# Shaping a minibinder against a MarR family regulator

The target is a MarR family transcriptional regulator from Paenibacillus. Its binding site is mostly helical, and the binder is a 65-residue miniprotein.

Target sequence: MIKGANHISEQIHFVSILQKSYIQKQLSKIELNEIQARTINYILTHPGTIQRDLAQYLGKQDATITNILKNLEKGKYITRKITVGNERQKQLYLTEGGEKLAELIQNIFFDLEKVILSSLSNSEINNLMNGLKKVSHDLEQNT

Starting binder: MTLLEKLANEFLKKLPEEQKEEFIYHYLVPLHGFRFLSGDRPFSKEEERRNLKFIVKTFKKKISQ

The two are predicted to dock like this:
């Protein structure tokens, strides 16, 4: 029988994957995928951004971004405004509904934190945090 | 210290003592989300200001309920 992982690096990697899976599942419950959530977040922090900058940020082709923006606009989460003299570069803004959606996305991370903390004692939390800080420091020095 | 941390600490100093612990918790969780959604890249100064604005807005909404 293969015993439990004695390789800390494997456990760190596995927990990272589990966090990503949790976030993606919670996003699906509010009818979002990860790309849509990243789009909402980018517009939240860059009001007035244009599609080209968003496409570059997401690493996606314009056609993919066009579809994402159409769906978000249909859901009334974003608006597009035409810049005078440049009708090809519509500026993107969150609506009030888009900002509320950003708050729902925020709540997923509150729920994730609660799940993690419920699994550990205060002593285990302190030990884990200290260990991760030391490992992070040493890895930064060797990179 | 990042600009975000500096601005968050300035806001924290102005809060009543009984709200400070709740703000710290509220600050840390949205920051995780912003980093996750940004692909863990460094924030620009403008992003840091807007992140704090959003964090403060949602915190004020939470404590007014």
């Amino acid at each position: 029988m293969i015993k439990g992982a004695n390789h800390i690096s494997e456990q760190i990697h596995f927990v990272s994957i589990l966090q990503k899976s949790y976030i993606q599942k919670q996003l699906s419950k509010i009818e979002l995928n990860e790309i849509q959530a990243r789009t909402i977040n980018y517009i939240l922090t860059h009001p007035g951004t244009i599609q080209r900058d968003l496409a570059q940020y997401l690493g996606k082709q314009d056609a993919t971004i066009t579809n994402i923006l159409k769906n978000l606009e249909k859901g009334k989460y974003i608006t597009r405004k035409i810049t005078v003299g440049n009708e090809r570069q519509k500026q993107l803004y969150l609506t009030e509904g888009g900002e509320k959606l950003a708050e729902l996305i925020q709540n997923i991370f509150f729920d994730l934190e609660k799940v993690i903390l419920s699994s550990l004692s205060n002593s285990e939390i302190n030990n884990l945090m200290n260990g991760l800080k030391k490992v992070s420091h040493d890895l930064e020095q060797n990179t | 210290m990042t600009l975000l941390e500096k601005l968050a600490n300035e806001f924290l100093k102005k809060l009543p003592e009984e709200q400070k612990e709740e703000f710290i918790y509220h600050y840390l969780v949205p920051l995780h989300g912003f980093r996750f959604l940004s692909g863990d890249r460094p924030f620009s100064k403008e992003e840091e200001r807007r992140n704090l604005k959003f964090i403060v807005k949602t915190f004020k909404k939470k404590i007014s309920q």

The site offers a hydrophobic patch at Phe109 and Phe110, a mixed stretch from Ala37 to Thr45 leading into a loop at His46 and Pro47, and an acidic pair, Glu99 and Glu103. The binder's second helix covers the patch and reaches target Ala37, while its third runs from the target's loop to the acidic pair. Each mutant is built on the best design so far, the incumbent, and compared with it. Every structure and outcome here is a computed prediction, untested at the bench.

## Mutant 1

Might V29L+L37I+R50K be expected to bind the target more poorly? Yes, poorer binding is predicted. In the incumbent, binder Val29 rests on target Phe109, Phe110 and Glu113, binder Leu37 on target Ala37, Arg38 and Asn41, and binder Arg50 on target Thr45 and Pro47. Each replacement keeps the chemistry but alters the shape, so fit may matter, though no reliable bound structure shows where.

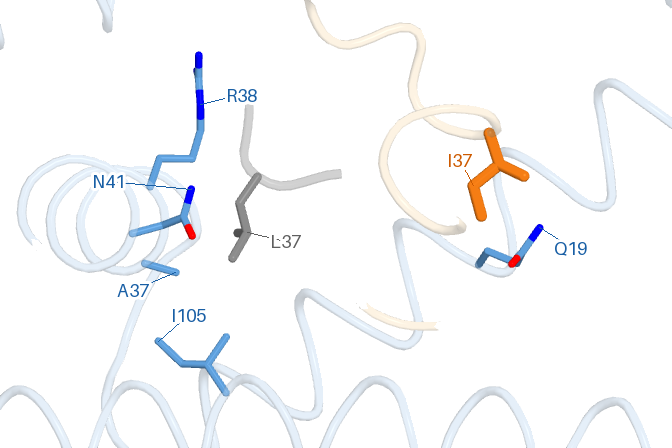
L37I is laid onto the earlier design's pose near target Ala37, Arg38 and Asn41, with the old side chain gray, the new one orange and target residues blue. These views use one predicted model apiece and draw its polar contacts as dashes; the text counts only contacts that most of the models share.

## Mutant 2

What is the binding consequence of H32L+F34Y+E47S? Greatly reduced predicted binding. Binder His32 starts against target Phe109, binder Phe34 grazes target Asn41 and Leu44, and binder Glu47 hydrogen-bonds to target His46. Serine may be too short for that bond, but the mutant's placement is uncertain and blame cannot be assigned.

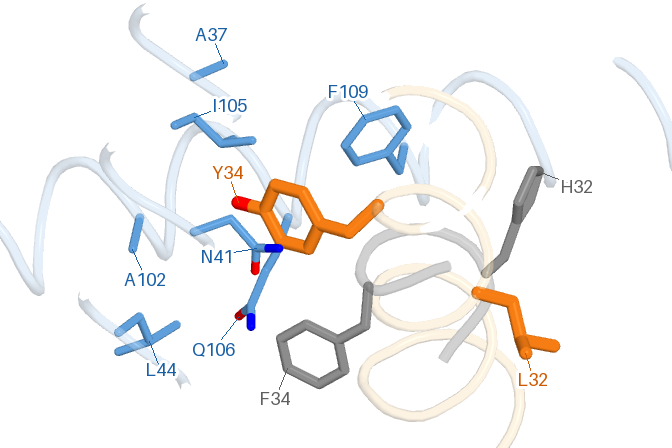
F34Y and H32L appear with target Asn41, Leu44, Gln106 and Phe109.

## Mutant 3

Gain, loss or no change from F36Y+L37Y+F54L? A predicted loss. Binder Phe36 normally sits among target Lys20, Ile23, Glu34 and Phe109, while binder Phe54 spans target Leu44, Ala102, Glu103 and Gln106. The two tyrosines might crowd their surroundings, or leucine might underfill its space; the complex is too uncertain to tell.

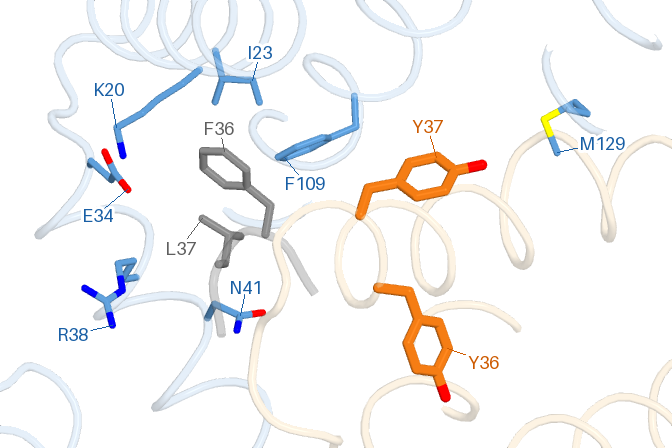
L37Y and F36Y are overlaid on the earlier design's pose near target Lys20, Ile23, Arg38 and Phe109.

## Mutant 4

Is F34Y a poorer binder than the incumbent? No, it is predicted to be a better one. Where binder Phe34 only brushes the target, the added hydroxyl of Tyr34 hydrogen-bonds to the amide of target Gln106, plausibly giving a loosely engaged ring a job. Binder Leu37 also gains target Phe109, although binder Phe54 loses target Gln106. F34Y is carried forward.

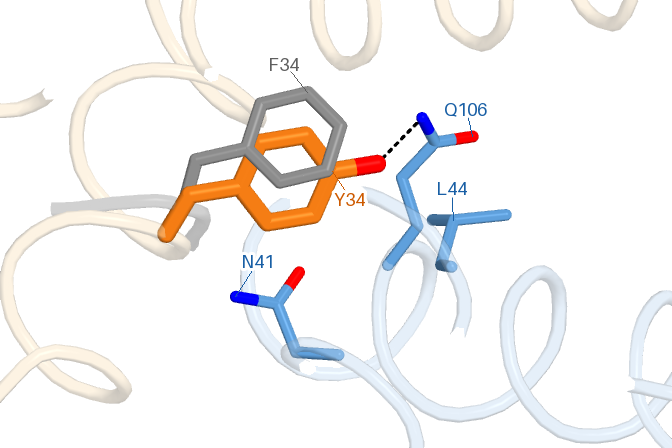
F34Y is shown with target Asn41, Leu44 and Gln106.

## Mutant 5

What is the call on F54I: keep, cut or indifferent? Cut; predicted binding worsens sharply. The ring of binder Phe54 bridges target Leu44 on one side and Ala102 and Glu103 on the other. Isoleucine yields no dependable binding arrangement. It is hydrophobic too, which suggests that the ring's reach and flat face are what count.

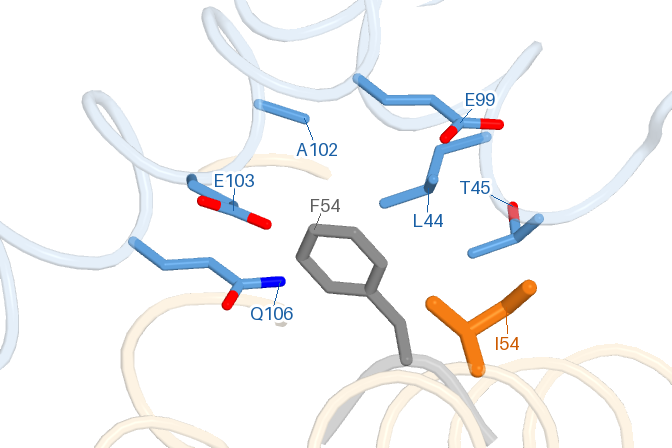
F54I appears among target Leu44, Ala102, Glu103 and Gln106.

## Mutant 6

If the incumbent acquires H26F+Y34S+N51L, which way does binding move? Far downward, by prediction. Binder His26 leans on target Phe110, and binder Asn51 skims target Thr45. Serine at binder position 34 probably cannot reach target Gln106 as tyrosine does, but with three replacements and no trustworthy complex, the cause stays open.

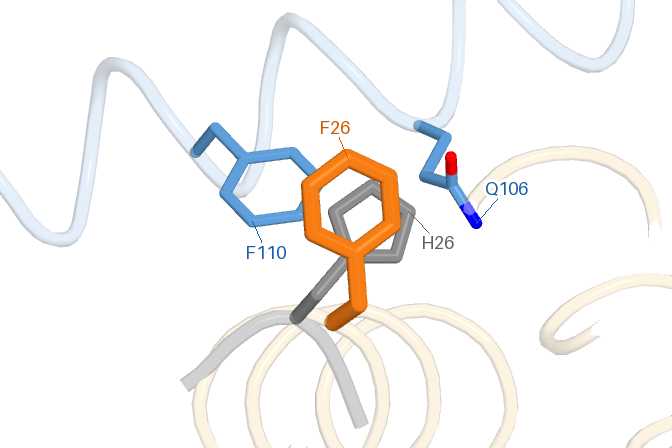
H26F is shown beside target Gln106 and Phe110.

## Mutant 7

Should we expect E47A+R50K to bind more poorly? Yes, much poorer binding is expected. Binder Glu47 and Arg50 together cover target Thr45, His46 and Pro47. Lysine preserves the positive charge, but alanine's side chain cannot hydrogen-bond to target His46. That is a plausible cost, though the mutant cannot be placed reliably enough to check.

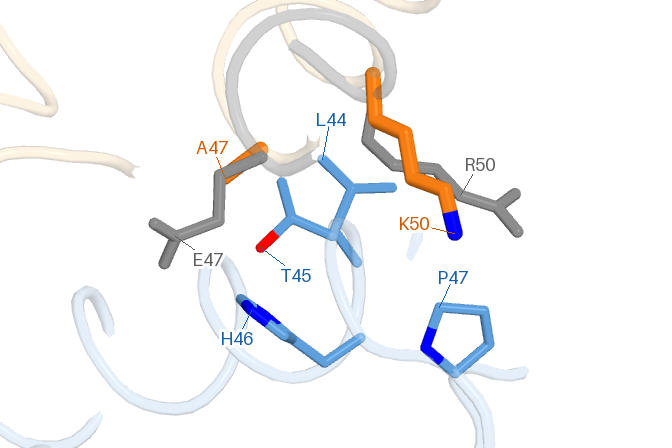
R50K and E47A appear with target Thr45, His46 and Pro47.

## Mutant 8

How would you sum up V29I+P30L+L37I? Strongly reduced binding, as modelled. In the incumbent, binder Val29 and Pro30 share target Phe110, and binder Leu37 lies against target Ala37, Arg38, Asn41 and Phe109. All three replacements are hydrophobic, yet no convincing complex emerges, so greasiness alone seems insufficient along this helix.

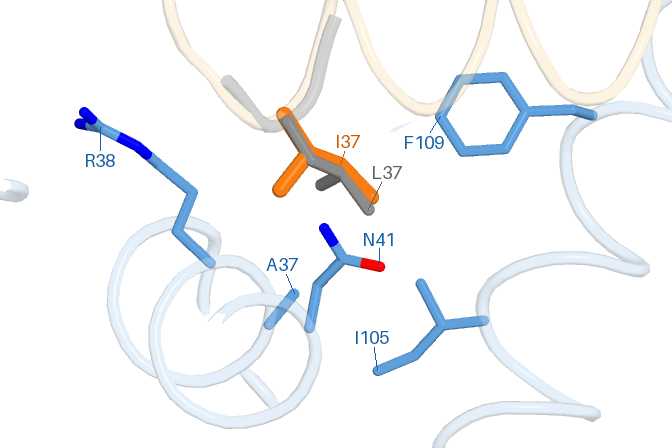
L37I is shown among target Ala37, Arg38, Asn41 and Phe109.

## Mutant 9

Does F36I+L37M+K57T bring gain, loss or no change? A large predicted loss. The binder gives up the ring facing target Lys20, Ile23 and Phe109, swaps its Leu37 for a more flexible chain, and removes the charge that pairs its Lys57 with target Glu99. Any of these could hurt, and the new contacts are unresolved.

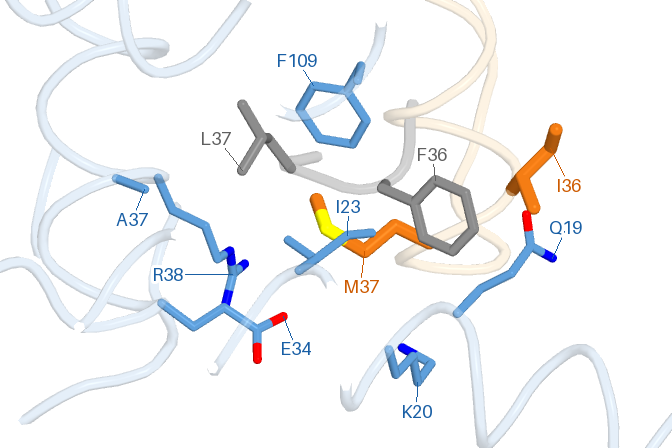
L37M and F36I are laid onto the earlier design's pose near target Lys20, Ile23, Ala37 and Phe109.

## Mutant 10

Does H26I make a poorer binder than the incumbent? Yes, a far poorer one is predicted. Binder His26 contacts target Phe110, whereas the isoleucine mutant has no well-defined placement. Phenylalanine here also belongs to a losing mutant, so histidine's particular combination of a small ring and polarity may matter.

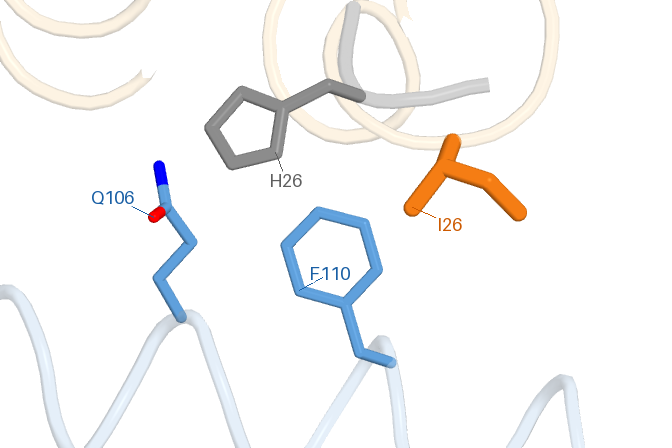
H26I is overlaid on the earlier design's pose beside target Gln106 and Phe110.

## Mutant 11

Keep, cut or indifferent for E46R? Cut; modelled binding worsens. Binder Glu46 has no lasting target contact, and arginine reaches out to hydrogen-bond with the backbone of target Pro47. However, binder Tyr34 loses its bond to target Gln106, and binder Leu37 leaves target Phe109. Losses elsewhere appear to outweigh the new bond.

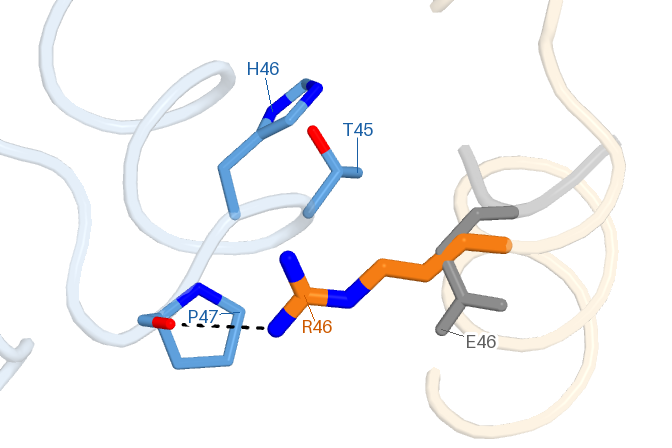
E46R appears with target Thr45, His46 and Pro47.

## Mutant 12

Suppose the incumbent takes on R50Y: where does binding go? Downward, the prediction says. Binder Arg50 lies along target Thr45 and Pro47, at the start of the loop. A broad, rigid ring may fit that edge badly, although there is no credible bound structure to confirm it.

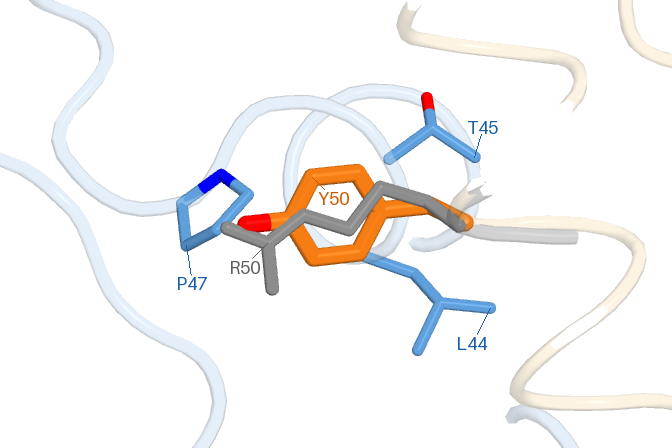
R50Y is shown with target Leu44, Thr45 and Pro47.

## Mutant 13

Might K13E+P30S+R50N bind more poorly? No; it is predicted to bind far better. Binder Asn50 gives up arginine's contact with target Pro47 but stays against target Thr45 and hydrogen-bonds to its backbone, a task suited to a short amide. Binder Ser30 touches target Gln106 and Phe110 more lightly than proline, and binder position 13 has no persistent contact either way.

Nearby, binder Tyr34 trades its hydrogen bond to target Gln106 for packing, binder His32 gains target Phe109, and binder Leu37 shifts from target Phe109 to Ile105. The backbone bond may help, as may removing proline from a helix, but no replacement is isolated. All three are carried forward.

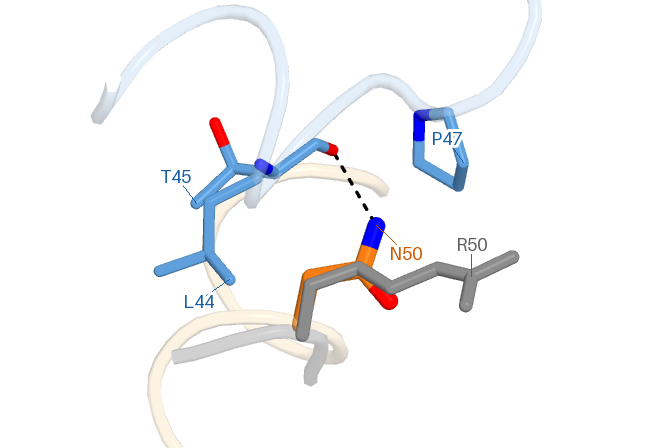
R50N is shown with target Leu44, Thr45 and Pro47.

## Mutant 14

What does E46R do to binding in this incumbent? Predicted binding is essentially unaltered. Binder Glu46 only grazes target Thr45 and His46, while arginine rests on His46 and again bonds to the backbone of target Pro47. Meanwhile binder Glu47 loses its hydrogen bond to target His46, so the exchange seems to cancel out. The incumbent stays.

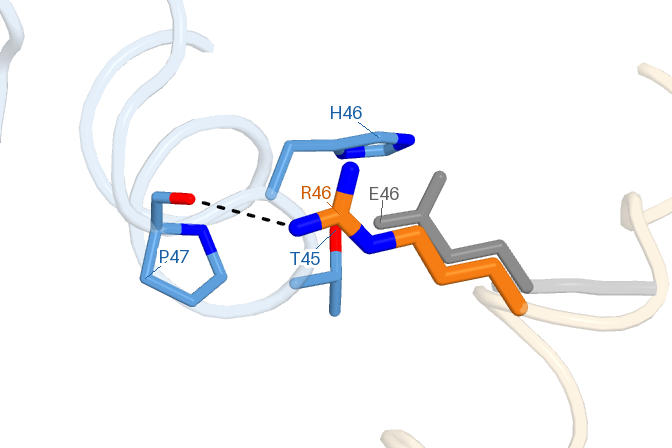
E46R appears beside target Thr45, His46 and Pro47.

## Mutant 15

Gain, loss or no change from L37H? A large computed loss. Binder Leu37 nestles against target Ala37, Arg38, Asn41 and Ile105. Histidine keeps the backbone hydrogen bond to target Arg38 and adds one to target Tyr57, but no longer packs against Arg38 or Ile105. Binder Phe36 also loses target Lys20. A flat, polar ring probably fills this space less well than leucine.

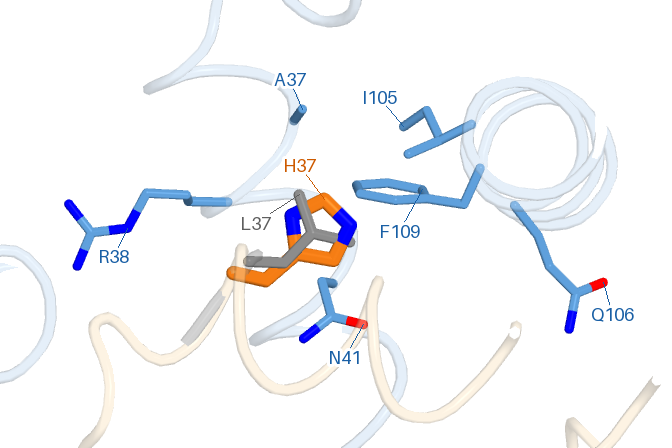
L37H is shown among target Ala37, Arg38, Asn41 and Ile105.

## Mutant 16

Is E47R a poorer binder than the incumbent? Yes, it is modelled as much poorer. Binder Arg47 spreads over target Thr45, His46 and Tyr57 but lacks glutamate's hydrogen bond to His46. Mutant 14 loses that bond without an overall penalty, so the reversed charge or added bulk may contribute here. Touching more residues is no guarantee of improvement.

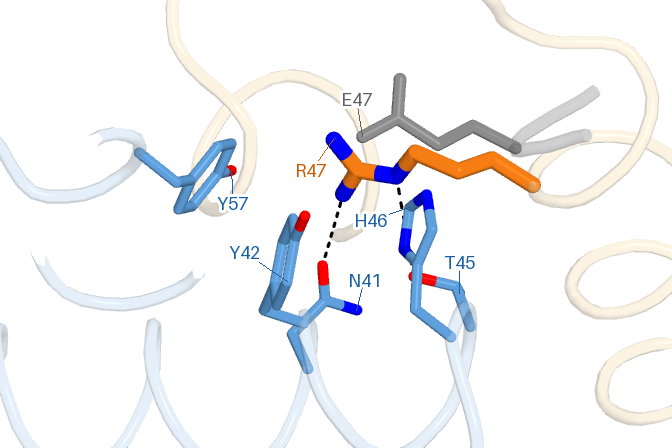
E47R appears with target Thr45, His46 and Tyr57.

## Mutant 17

Your call on H32F+F36A: keep, cut or indifferent? Cut; binding is expected to worsen. Binder position 32 meets target Phe109 with either ring. Binder Ala36 retains that same partner but cannot reach target Lys20, Ile23 or Glu34 as phenylalanine does. The vacated space is the likelier cause, though neither replacement is tried alone.

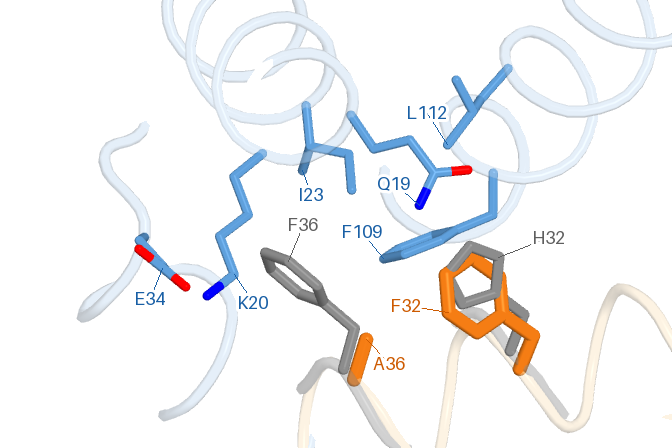
F36A and H32F are shown with target Lys20, Ile23, Glu34 and Phe109.

## Mutant 18

Were the incumbent to acquire Y34N+F36M+R41Y, which way would binding move? Steeply downward, by prediction. Binder Asn34 loses tyrosine's packing against target Gln106 and scarcely reaches target Asn41. Binder Met36 keeps target Lys20 and Phe109 but drops Ile23 and Glu34, while binder Tyr41, like arginine, lies against target Tyr57. Removing two rings from the second helix plausibly leaves the interface underfilled.

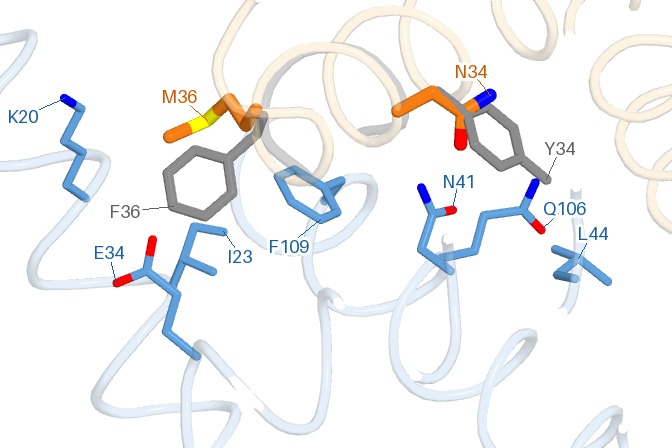
F36M and Y34N appear with target Lys20, Ile23, Asn41, Gln106 and Phe109.

## Mutant 19

Would you expect G33M+Y34F to bind more poorly? No; better binding is predicted. Binder Gly33, having no side chain, hardly meets the target, whereas methionine lies across target Ile105, Gln106 and Phe109. Binder Phe34 leaves target Gln106 and settles against target Asn41, Leu44 and Thr45. Binder Ser30 gains a hydrogen bond to target Gln106 and binder Phe54 gains target Ala102 and Glu103, though binder Leu37 loses target Ile105.

Methionine may fill a gap and free the neighbouring ring to pack elsewhere, which would explain why the hydroxyl favored in mutant 4 is now dispensable. The pair shares the credit, and both replacements are kept.

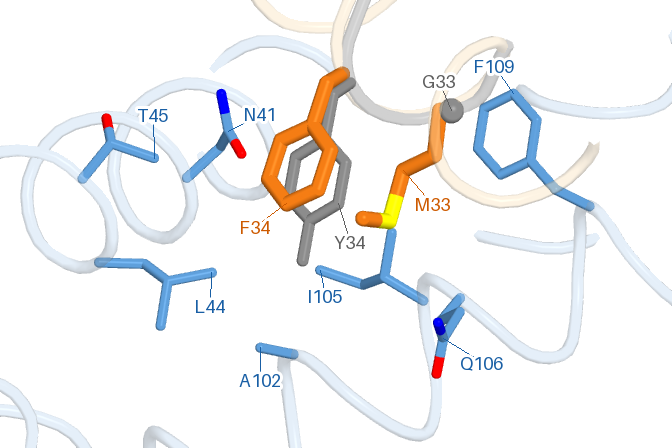
Y34F and G33M are shown with target Asn41, Leu44, Thr45, Ile105, Gln106 and Phe109.

## What does this target want?

The best design overall is mutant 19, which differs from the start by K13E+P30S+G33M+R50N. It is predicted to bind far better than the starting binder, and its interface is modelled with confidence.

Final binder: MTLLEKLANEFLEKLPEEQKEEFIYHYLVSLHMFRFLSGDRPFSKEEERNNLKFIVKTFKKKISQ

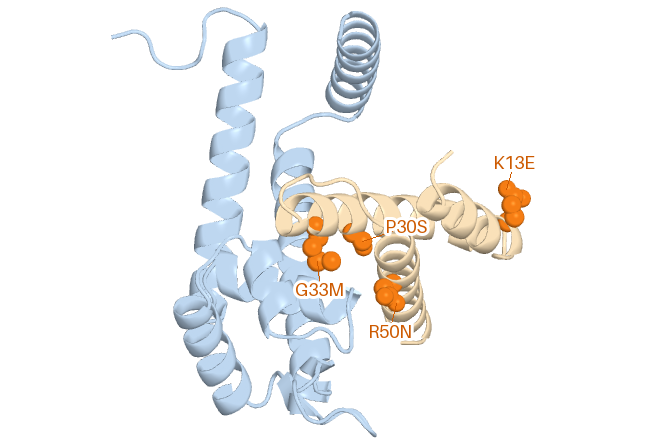
The whole final complex shows the target in pale blue, the binder in pale orange and the side chains that differ from the start as orange spheres.

On the binder's second helix, the predictions favor closely fitted packing. Binder Tyr25, His26, Val29 and His32 cover the target's Phe109 and Phe110 patch, with a small polar Ser30 bonding to target Gln106. A long hydrophobic Met33 paired with Phe34 fills the middle of the binder's face, followed by an aromatic ring at 36 and leucine at 37.

On the third helix, they favor polar partners for the target's loop region: binder Glu47 for target His46, and binder Asn50 for the backbone of target Thr45. Binder Phe54 supplies a bridging ring, and binder Lys57 and Lys61 answer target Glu99 and Glu103 with positive charge. Some of these roles rest only on modelled contacts or grouped replacements.

The clearest things to avoid, each tried alone, are isoleucine at binder position 26 or 54, histidine at 37, arginine at 47 and tyrosine at 50. Arginine at 46 offers no predicted benefit. Overall, the predictions favor filling unused space and satisfying nearby polar groups while preserving the shapes that already fit.